Substitutions in a nanobody against a Paulinella cupin domain

The target is a Cupin 2 conserved barrel domain-containing protein from Paulinella.

Target sequence: MRLTEKWGFSIGKRWGESNEYKYLATDNLLNYPCPQPGHKDNEVLLEKTHFRLERIHLNSNTTPYGQWNSHKESLWLLIIQGNLVVQLHGENDLRSLTSGDNLVITACHHYRVVQTDLDPGTICLGLFWSD

Starting nanobody, numbered sequentially along the chain: DVQLVESGGGLVQAGGSLGLSCAASGTIISDAVVGWYRQAPGKQREMVATSTEGGATAYADSAKGRFTISRDNAKNTVYLQMNSLKPEDTAVYYCNYVQPVSEEISELYWGQGTQVTVSS

Folding the sequences together gives this model.
Amino acid sequence: MRLTEKWGFSIGKRWGESNEYKYLATDNLLNYPCPQPGHKDNEVLLEKTHFRLERIHLNSNTTPYGQWNSHKESLWLLIIQGNLVVQLHGENDLRSLTSGDNLVITACHHYRVVQTDLDPGTICLGLFWSD
Amino acid sequence: DVQLVESGGGLVQAGGSLGLSCAASGTIISDAVVGWYRQAPGKQREMVATSTEGGATAYADSAKGRFTISRDNAKNTVYLQMNSLKPEDTAVYYCNYVQPVSEEISELYWGQGTQVTVSS
């Protein structure tokens, strides 16, 4: 089992050097351009000492055969738009998620992204936290 | 080069069944997550079914209980058995293979598609 923090719901690019809150102006997370096929685009929306909130936009960016992702933070994942198929290590069935669905991936649990929507893509919110 | 060739489409009456197949070359599907997508006129291409290398499957809500994805690794072929077909299942059906190239980029491979038409 190959582990990497960068293939699944990896840490996104940080907004600004000072961790400024994006909500200073009204924003619509559905109005961002879809990544190219096979790509992802993550953005940190809010960050504090024990948690961060990311916008995650996927266009068929998936976890390779034989690899699993994990991270020290727990993750609460909410699907805003589209469909997402994930596999949690130790489960025989896949988790198929659509708009409004959410799940928690606890700290250090292994998972992989199996499938996403094509353009306009799958858009998620990810809340990462540490105890 | 990876090539995917779909076959098995056609015209069928509502309530009927069709079996689609997708023969792969240039890759080995036993190590791959493979899937079926469809695109109806005027709509975006959407996921129908997916199968992991370990045999786990997932289905779109519209396909659950009616469609079954399976694979024959010896023939390097993936199948979609479609039962209880409805007119809204009319679409071009594509098989798909995604090859991650780096942590930020995956390469997508598609077949040319096979037309399924379900008449009422």
């Amino acid at each position: 089992m190959r582990l990497t923090e960068k293939w699944g719901f990896s840490i996104g690019k940080r907004w600004g050097e000072s961790n400024e809150y994006k909500y200073l102006a009204t924003d619509n997370l559905l109005n961002y351009p879809c990544p190219q096929p096979g790509h992802k685009d993550n953005e940190v929306l809010l960050e504090k000492t024990h948690f961060r909130l990311e916008r995650i936009h996927l266009n068929s960016n998936t976890t390779p055969y034989g690899q699993w992702n994990s991270h020290k933070e727990s993750l609460w994942l909410l699907i805003i738009q589209g469909n997402l198929v994930v596999q949690l290590h130790g489960e025989n069935d896949l988790r198929s998620l659509t708009s409004g669905d959410n799940l928690v991936i606890t700290a250090c649990h292994h998972y992989r992204v199996v499938q996403t929507d094509l353009d306009p893509g799958t858009i998620c919110l990810g809340l990462f936290w540490s105890d | 080069d990876v090539q995917l060739v779909e076959s098995g489409g056609g015209l069928v009456q509502a309530g009927g069944s069709l079996g689609l197949s997708c023969a792969a070359s240039g890759t080995i599907i036993s190590d791959a997550v493979v899937g079926w997508y469809r695109q109806a006129p005027g709509k975006q291409r959407e996921m129908v079914a997916t199968s992991t290398e370990g045999g786990a499957t997932a289905y779109a809500d519209s396909a659950k209980g009616r469609f079954t994805i399976s694979r024959d690794n010896a023939k390097n072929t993936v199948y979609l058995q479609m039962n209880s077909l409805k007119p809204e299942d009319t679409a071009v059906y594509y098989c798909n293979y995604v090859q991650p190239v780096s942590e930020e980029i995956s390469e997508l491979y598609w077949g040319q598609g096979t037309q399924v038409t379900v008449s009422s």

All structures and binding effects here are computed rather than measured, and may be mistaken.

What happens when the nanobody takes E103->D and L108->H in CDR3?

Prediction: The mutant ranks far worse and cannot be placed reliably on the target. E103 only grazed target K40 and N61, while L108 lay against target P37 and S60. Polar histidine may suit that spot poorly, but either substitution could be responsible.

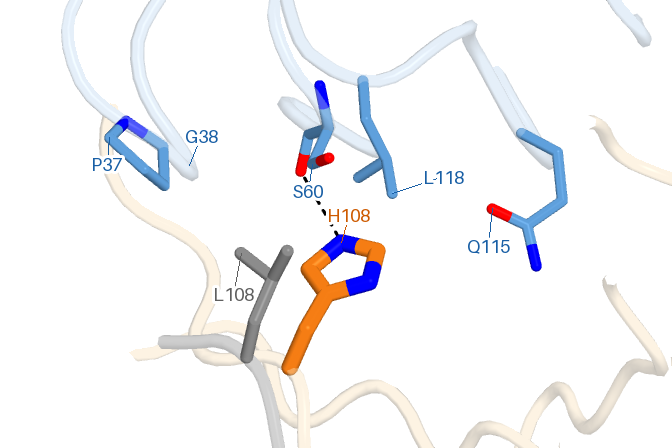
L108->H near target P37, S60 and L118, with the old side chain gray, the new one orange and target residues blue. Only one of the repeated predictions is pictured each time, with dashes for its possible hydrogen bonds; the text follows the consensus of the predictions, so the two can differ.

How do P100->L and L108->M, both in CDR3, compare with the starting design?

Prediction: They rank far worse, again without a dependable binding position. P100 rested on target T63 and P64. Methionine keeps position 108 nonpolar, but losing proline's rigidity may loosen the loop; the two effects cannot be separated.

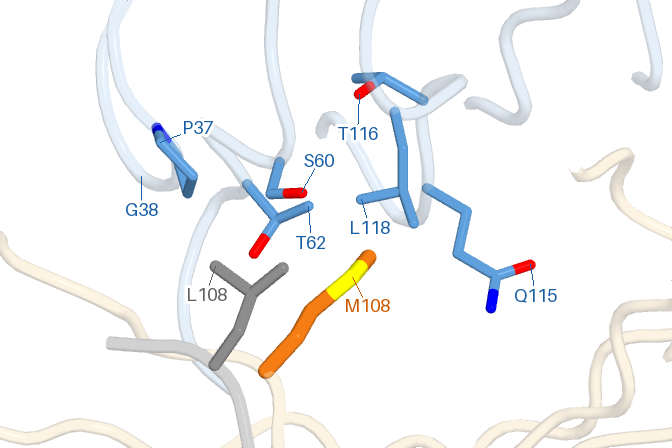
L108->M near target P37, S60, T62 and L118.

What follows from D31->Q in CDR1 with A56->L in CDR2?

Prediction: The pair is predicted to strengthen binding and becomes the incumbent, the best design so far. Q31 touches target Y65 as aspartate did. Where alanine met only target L94, L56 also reaches Q87 and N92. Broader packing is a plausible cause, though removing the charge at 31 may contribute.

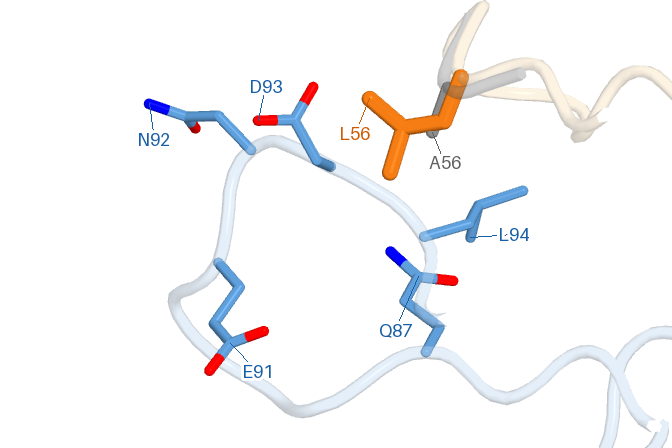
A56->L beside target Q87, N92 and L94.

What does V33->Y do in CDR1?

Prediction: It ranks better and is carried forward. Valine touched target V114. Tyrosine keeps that contact, reaches target T62 and hydrogen-bonds to the backbone of T63. A large ring with a polar tip seems to suit this partly nonpolar, partly polar patch.

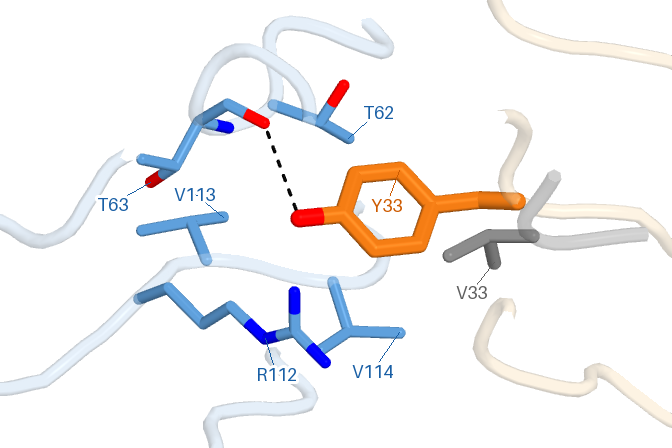
V33->Y among target T62, T63, R112 and V114.

How does the incumbent respond to V98->I and L108->W in CDR3?

Prediction: Binding is expected to weaken, so neither is kept. I98 meets target T62 as valine did. W108 trades target P37 for L118, stays against S60 and hydrogen-bonds to its backbone. Meanwhile, nanobody S106 loses its packing with target G38, perhaps because the bulky ring shifts the loop.

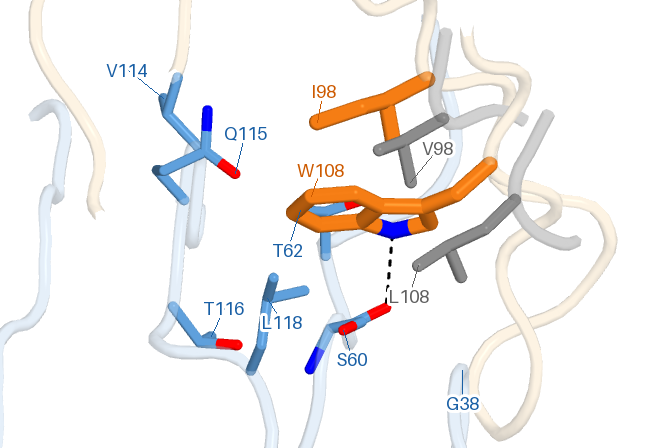
L108->W and V98->I near target S60, T62 and L118.

What comes of Q31->S in CDR1 with S102->I in CDR3?

Prediction: This mutant ranks worse. S31 still touches target Y65, but I102 has no lasting contact where serine brushed target P64. Nanobody V98 and S106 also lose their interactions with target T62, suggesting a disturbed CDR3, though neither substitution is isolated.

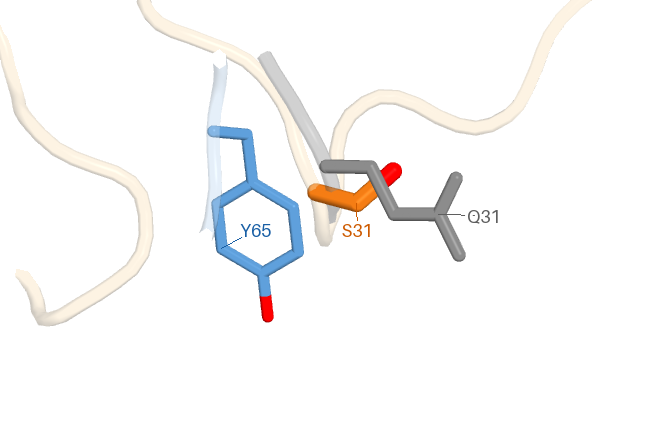
Q31->S beside target Y65.

What is the effect of E53->T in CDR2 with E104->F in CDR3?

Prediction: The ranking is far worse, and no trustworthy complex emerges. E53 lay against target Y65 and formed a salt bridge with R112, which threonine cannot make. E104 hydrogen-bonded through its backbone to target N61. Losing either glutamate could matter.

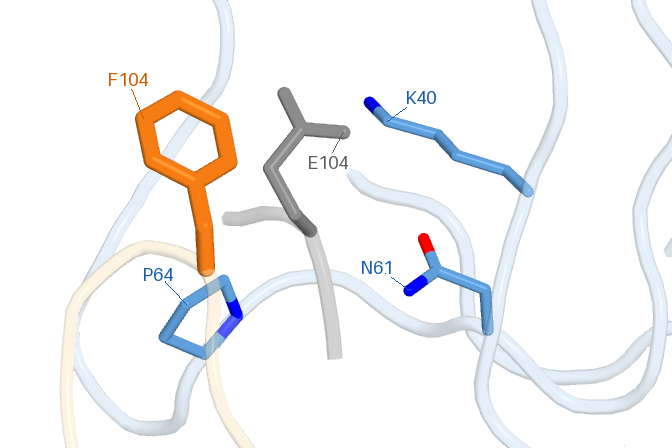
E104->F, laid onto the earlier design's pose, near target K40, N61 and P64.

How does L108->W fare by itself?

Prediction: It is predicted to weaken binding. Tryptophan again leaves target P37 and bonds to the S60 backbone, this time touching Q115 as well as L118. Nanobody S106 again loses its packing with target G38. New contacts apparently do not repay those given up.

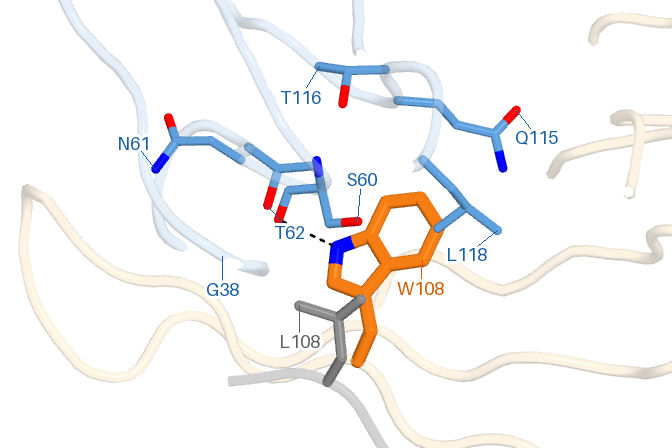
L108->W near target G38, S60, Q115 and L118.

What about I105->V in CDR3?

Prediction: The ranking is about the same, and the incumbent stays. Both side chains rest against target H39, so isoleucine's extra carbon appears to add little.

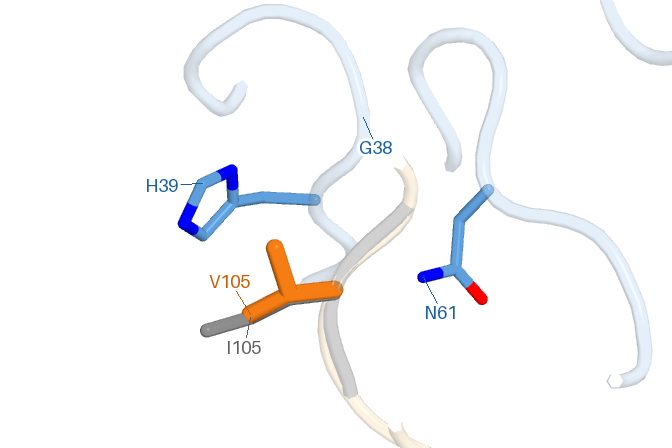
I105->V beside target G38, H39 and N61.

What does E104->L do in CDR3?

Prediction: It ranks far worse, with no reliable placement. Leucine could in principle retain the backbone hydrogen bond to target N61, so that contact does not explain the drop. Glutamate may help through its charge or by shaping the loop.

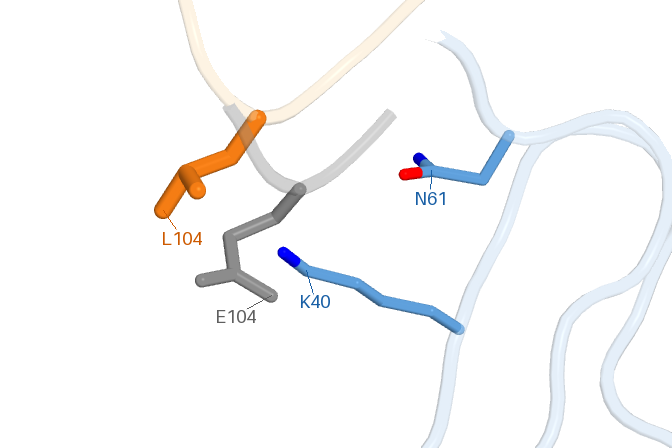
E104->L, laid onto the earlier design's pose, near target K40 and N61.

What happens when T52->V in CDR2 accompanies L108->W?

Prediction: The mutant ranks better, and both substitutions enter the incumbent. V52 keeps threonine's contacts with target L94 and V114, replacing a hydroxyl with a methyl that probably suits these nonpolar neighbors. W108 bonds to the target S60 backbone and touches S60, T62 and L118. Nanobody S30 and Y33 gain contacts with target Y65, while M47, V98 and P100 lose some packing. Since tryptophan alone ranked worse, V52 seems to make the difference, by itself or in cooperation with W108.

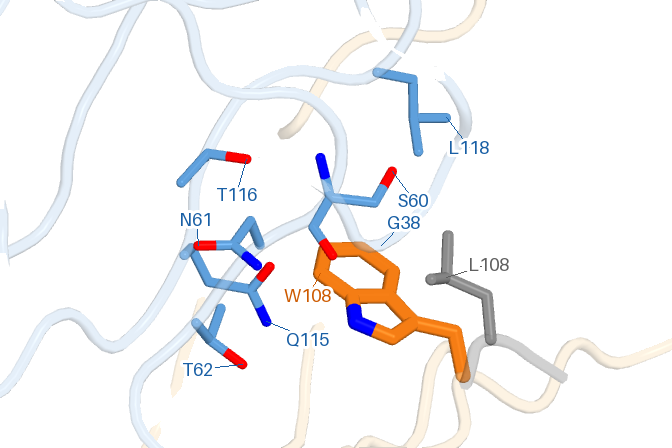
L108->W near target S60, T62 and L118.

How do A32->S in CDR1 and E104->D in CDR3 perform?

Prediction: Together they rank far worse. Position 32 only skims target Y65 either way. In this incumbent, E104 lies against target K6; the shorter aspartate gives that up and makes a backbone hydrogen bond to target N61. Nanobody P100 also leaves target Y65, suggesting that CDR3 rearranges.

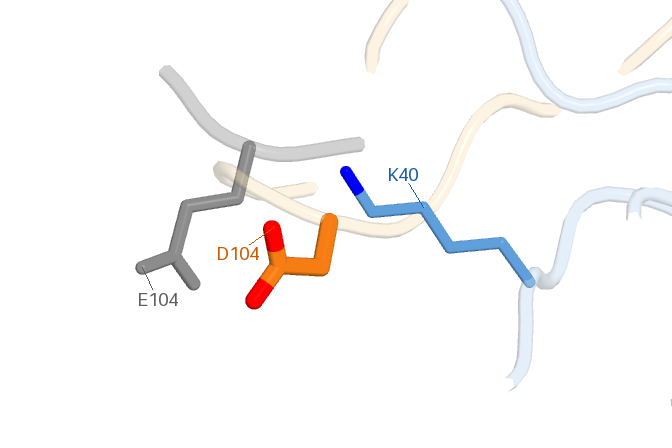
E104->D near target K40, with the old binder laid onto the new pose.

And E104->D on its own?

Prediction: It too ranks far worse, so A32->S is not needed for the drop. Target K6 is again exchanged for N61. Despite new contacts with target G38 and H39, the nanobody loses the links from N96 to target Q115, P100 to Y65 and E103 to Q67. Charge alone is evidently insufficient, and glutamate's length probably matters.

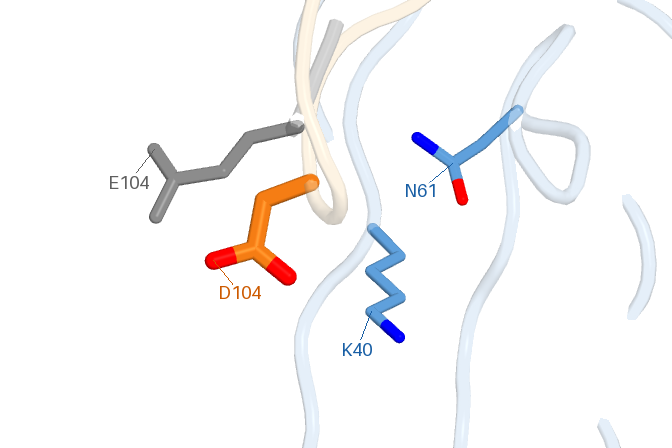
E104->D near target K40 and N61, with the old binder laid onto the new pose.

What results from S30->A in CDR1 with S106->G in CDR3?

Prediction: The pair is predicted to weaken binding greatly. Position 30 loses its backbone hydrogen bond to target Y65, and G106 loses serine's faint contacts with target T62, P64 and Y65. Either change might alter a loop's shape, glycine by adding flexibility.

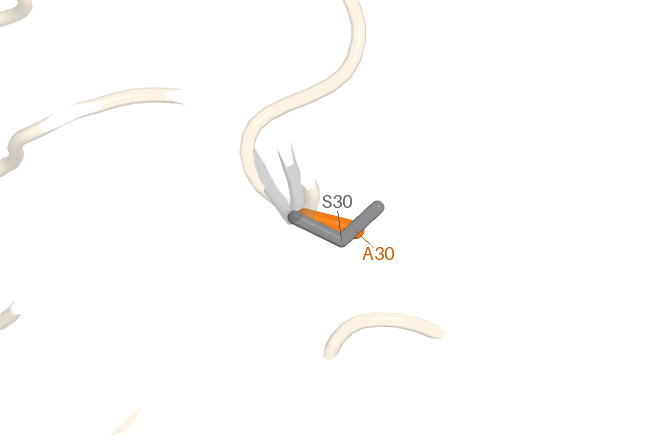
S30->A, with no target residue close enough to be drawn.

How does E103->I in CDR3 compare with the incumbent?

Prediction: It ranks far worse. The backbone hydrogen bond to target Q67 disappears, and isoleucine merely grazes target P64. Contacts change as far away as nanobody Y33 and L56, so this glutamate may help set how the nanobody sits.

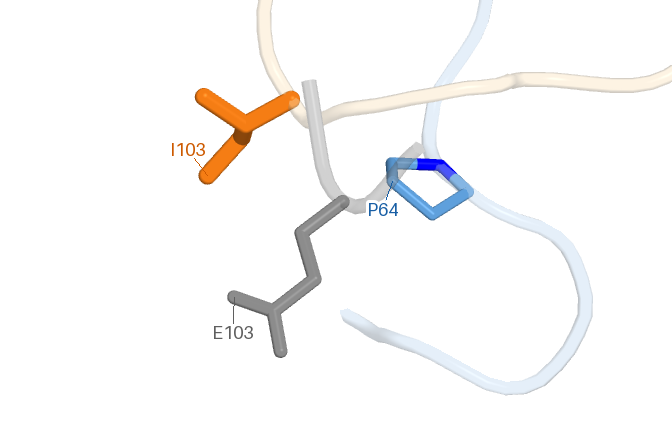
E103->I near target P64, with the old binder laid onto the new pose.

What do A58->G in CDR2 and S106->T in CDR3 bring?

Prediction: The mutant ranks far worse and has no dependable position on the target. Glycine removes the methyl group that met target V85 and L94, while threonine adds a branch where serine lightly touched target T62, P64 and Y65. Either could be the cause.

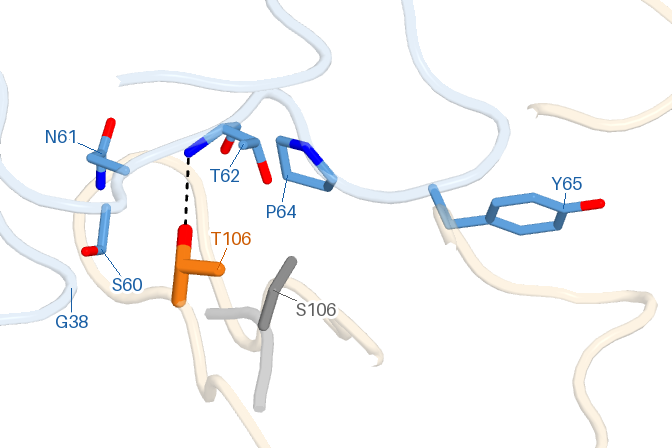
S106->T near target T62, P64 and Y65.

The best design overall carries D31->Q, V33->Y, T52->V, A56->L and L108->W. It ranks far better than the start, with moderate confidence in its predicted interface.

Final sequence: DVQLVESGGGLVQAGGSLGLSCAASGTIISQAYVGWYRQAPGKQREMVATSVEGGLTAYADSAKGRFTISRDNAKNTVYLQMNSLKPEDTAVYYCNYVQPVSEEISEWYWGQGTQVTVSS

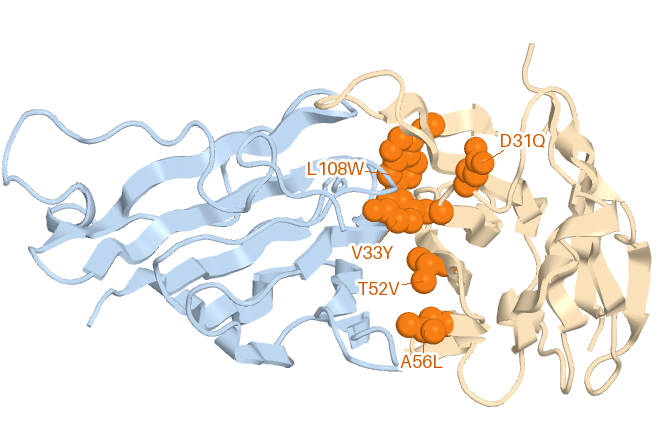
The final complex, with the target pale blue, the nanobody pale orange and side chains that differ from the start as orange spheres.

The predictions favor nonpolar CDR2 side chains, V52, L56 and A58, over the target patch formed by V85, L94 and V114. They favor tyrosine at nanobody position 33, spanning target T62 to V114 and bonding to the T63 backbone. Nanobody E53 pairs with target R112, and framework Y37, R45 and W110 gather around target L118, although none of these was changed alone. W108 is favored only in the company of V52.

In CDR3, the predictions favor keeping glutamate at 103 and 104, while 105 accepts isoleucine or valine. Avoid shortening E104 or making either glutamate hydrophobic, and be cautious with nanobody S30, E53, A58, P100 and S106, whose replacements all came in pairs that ranked far worse.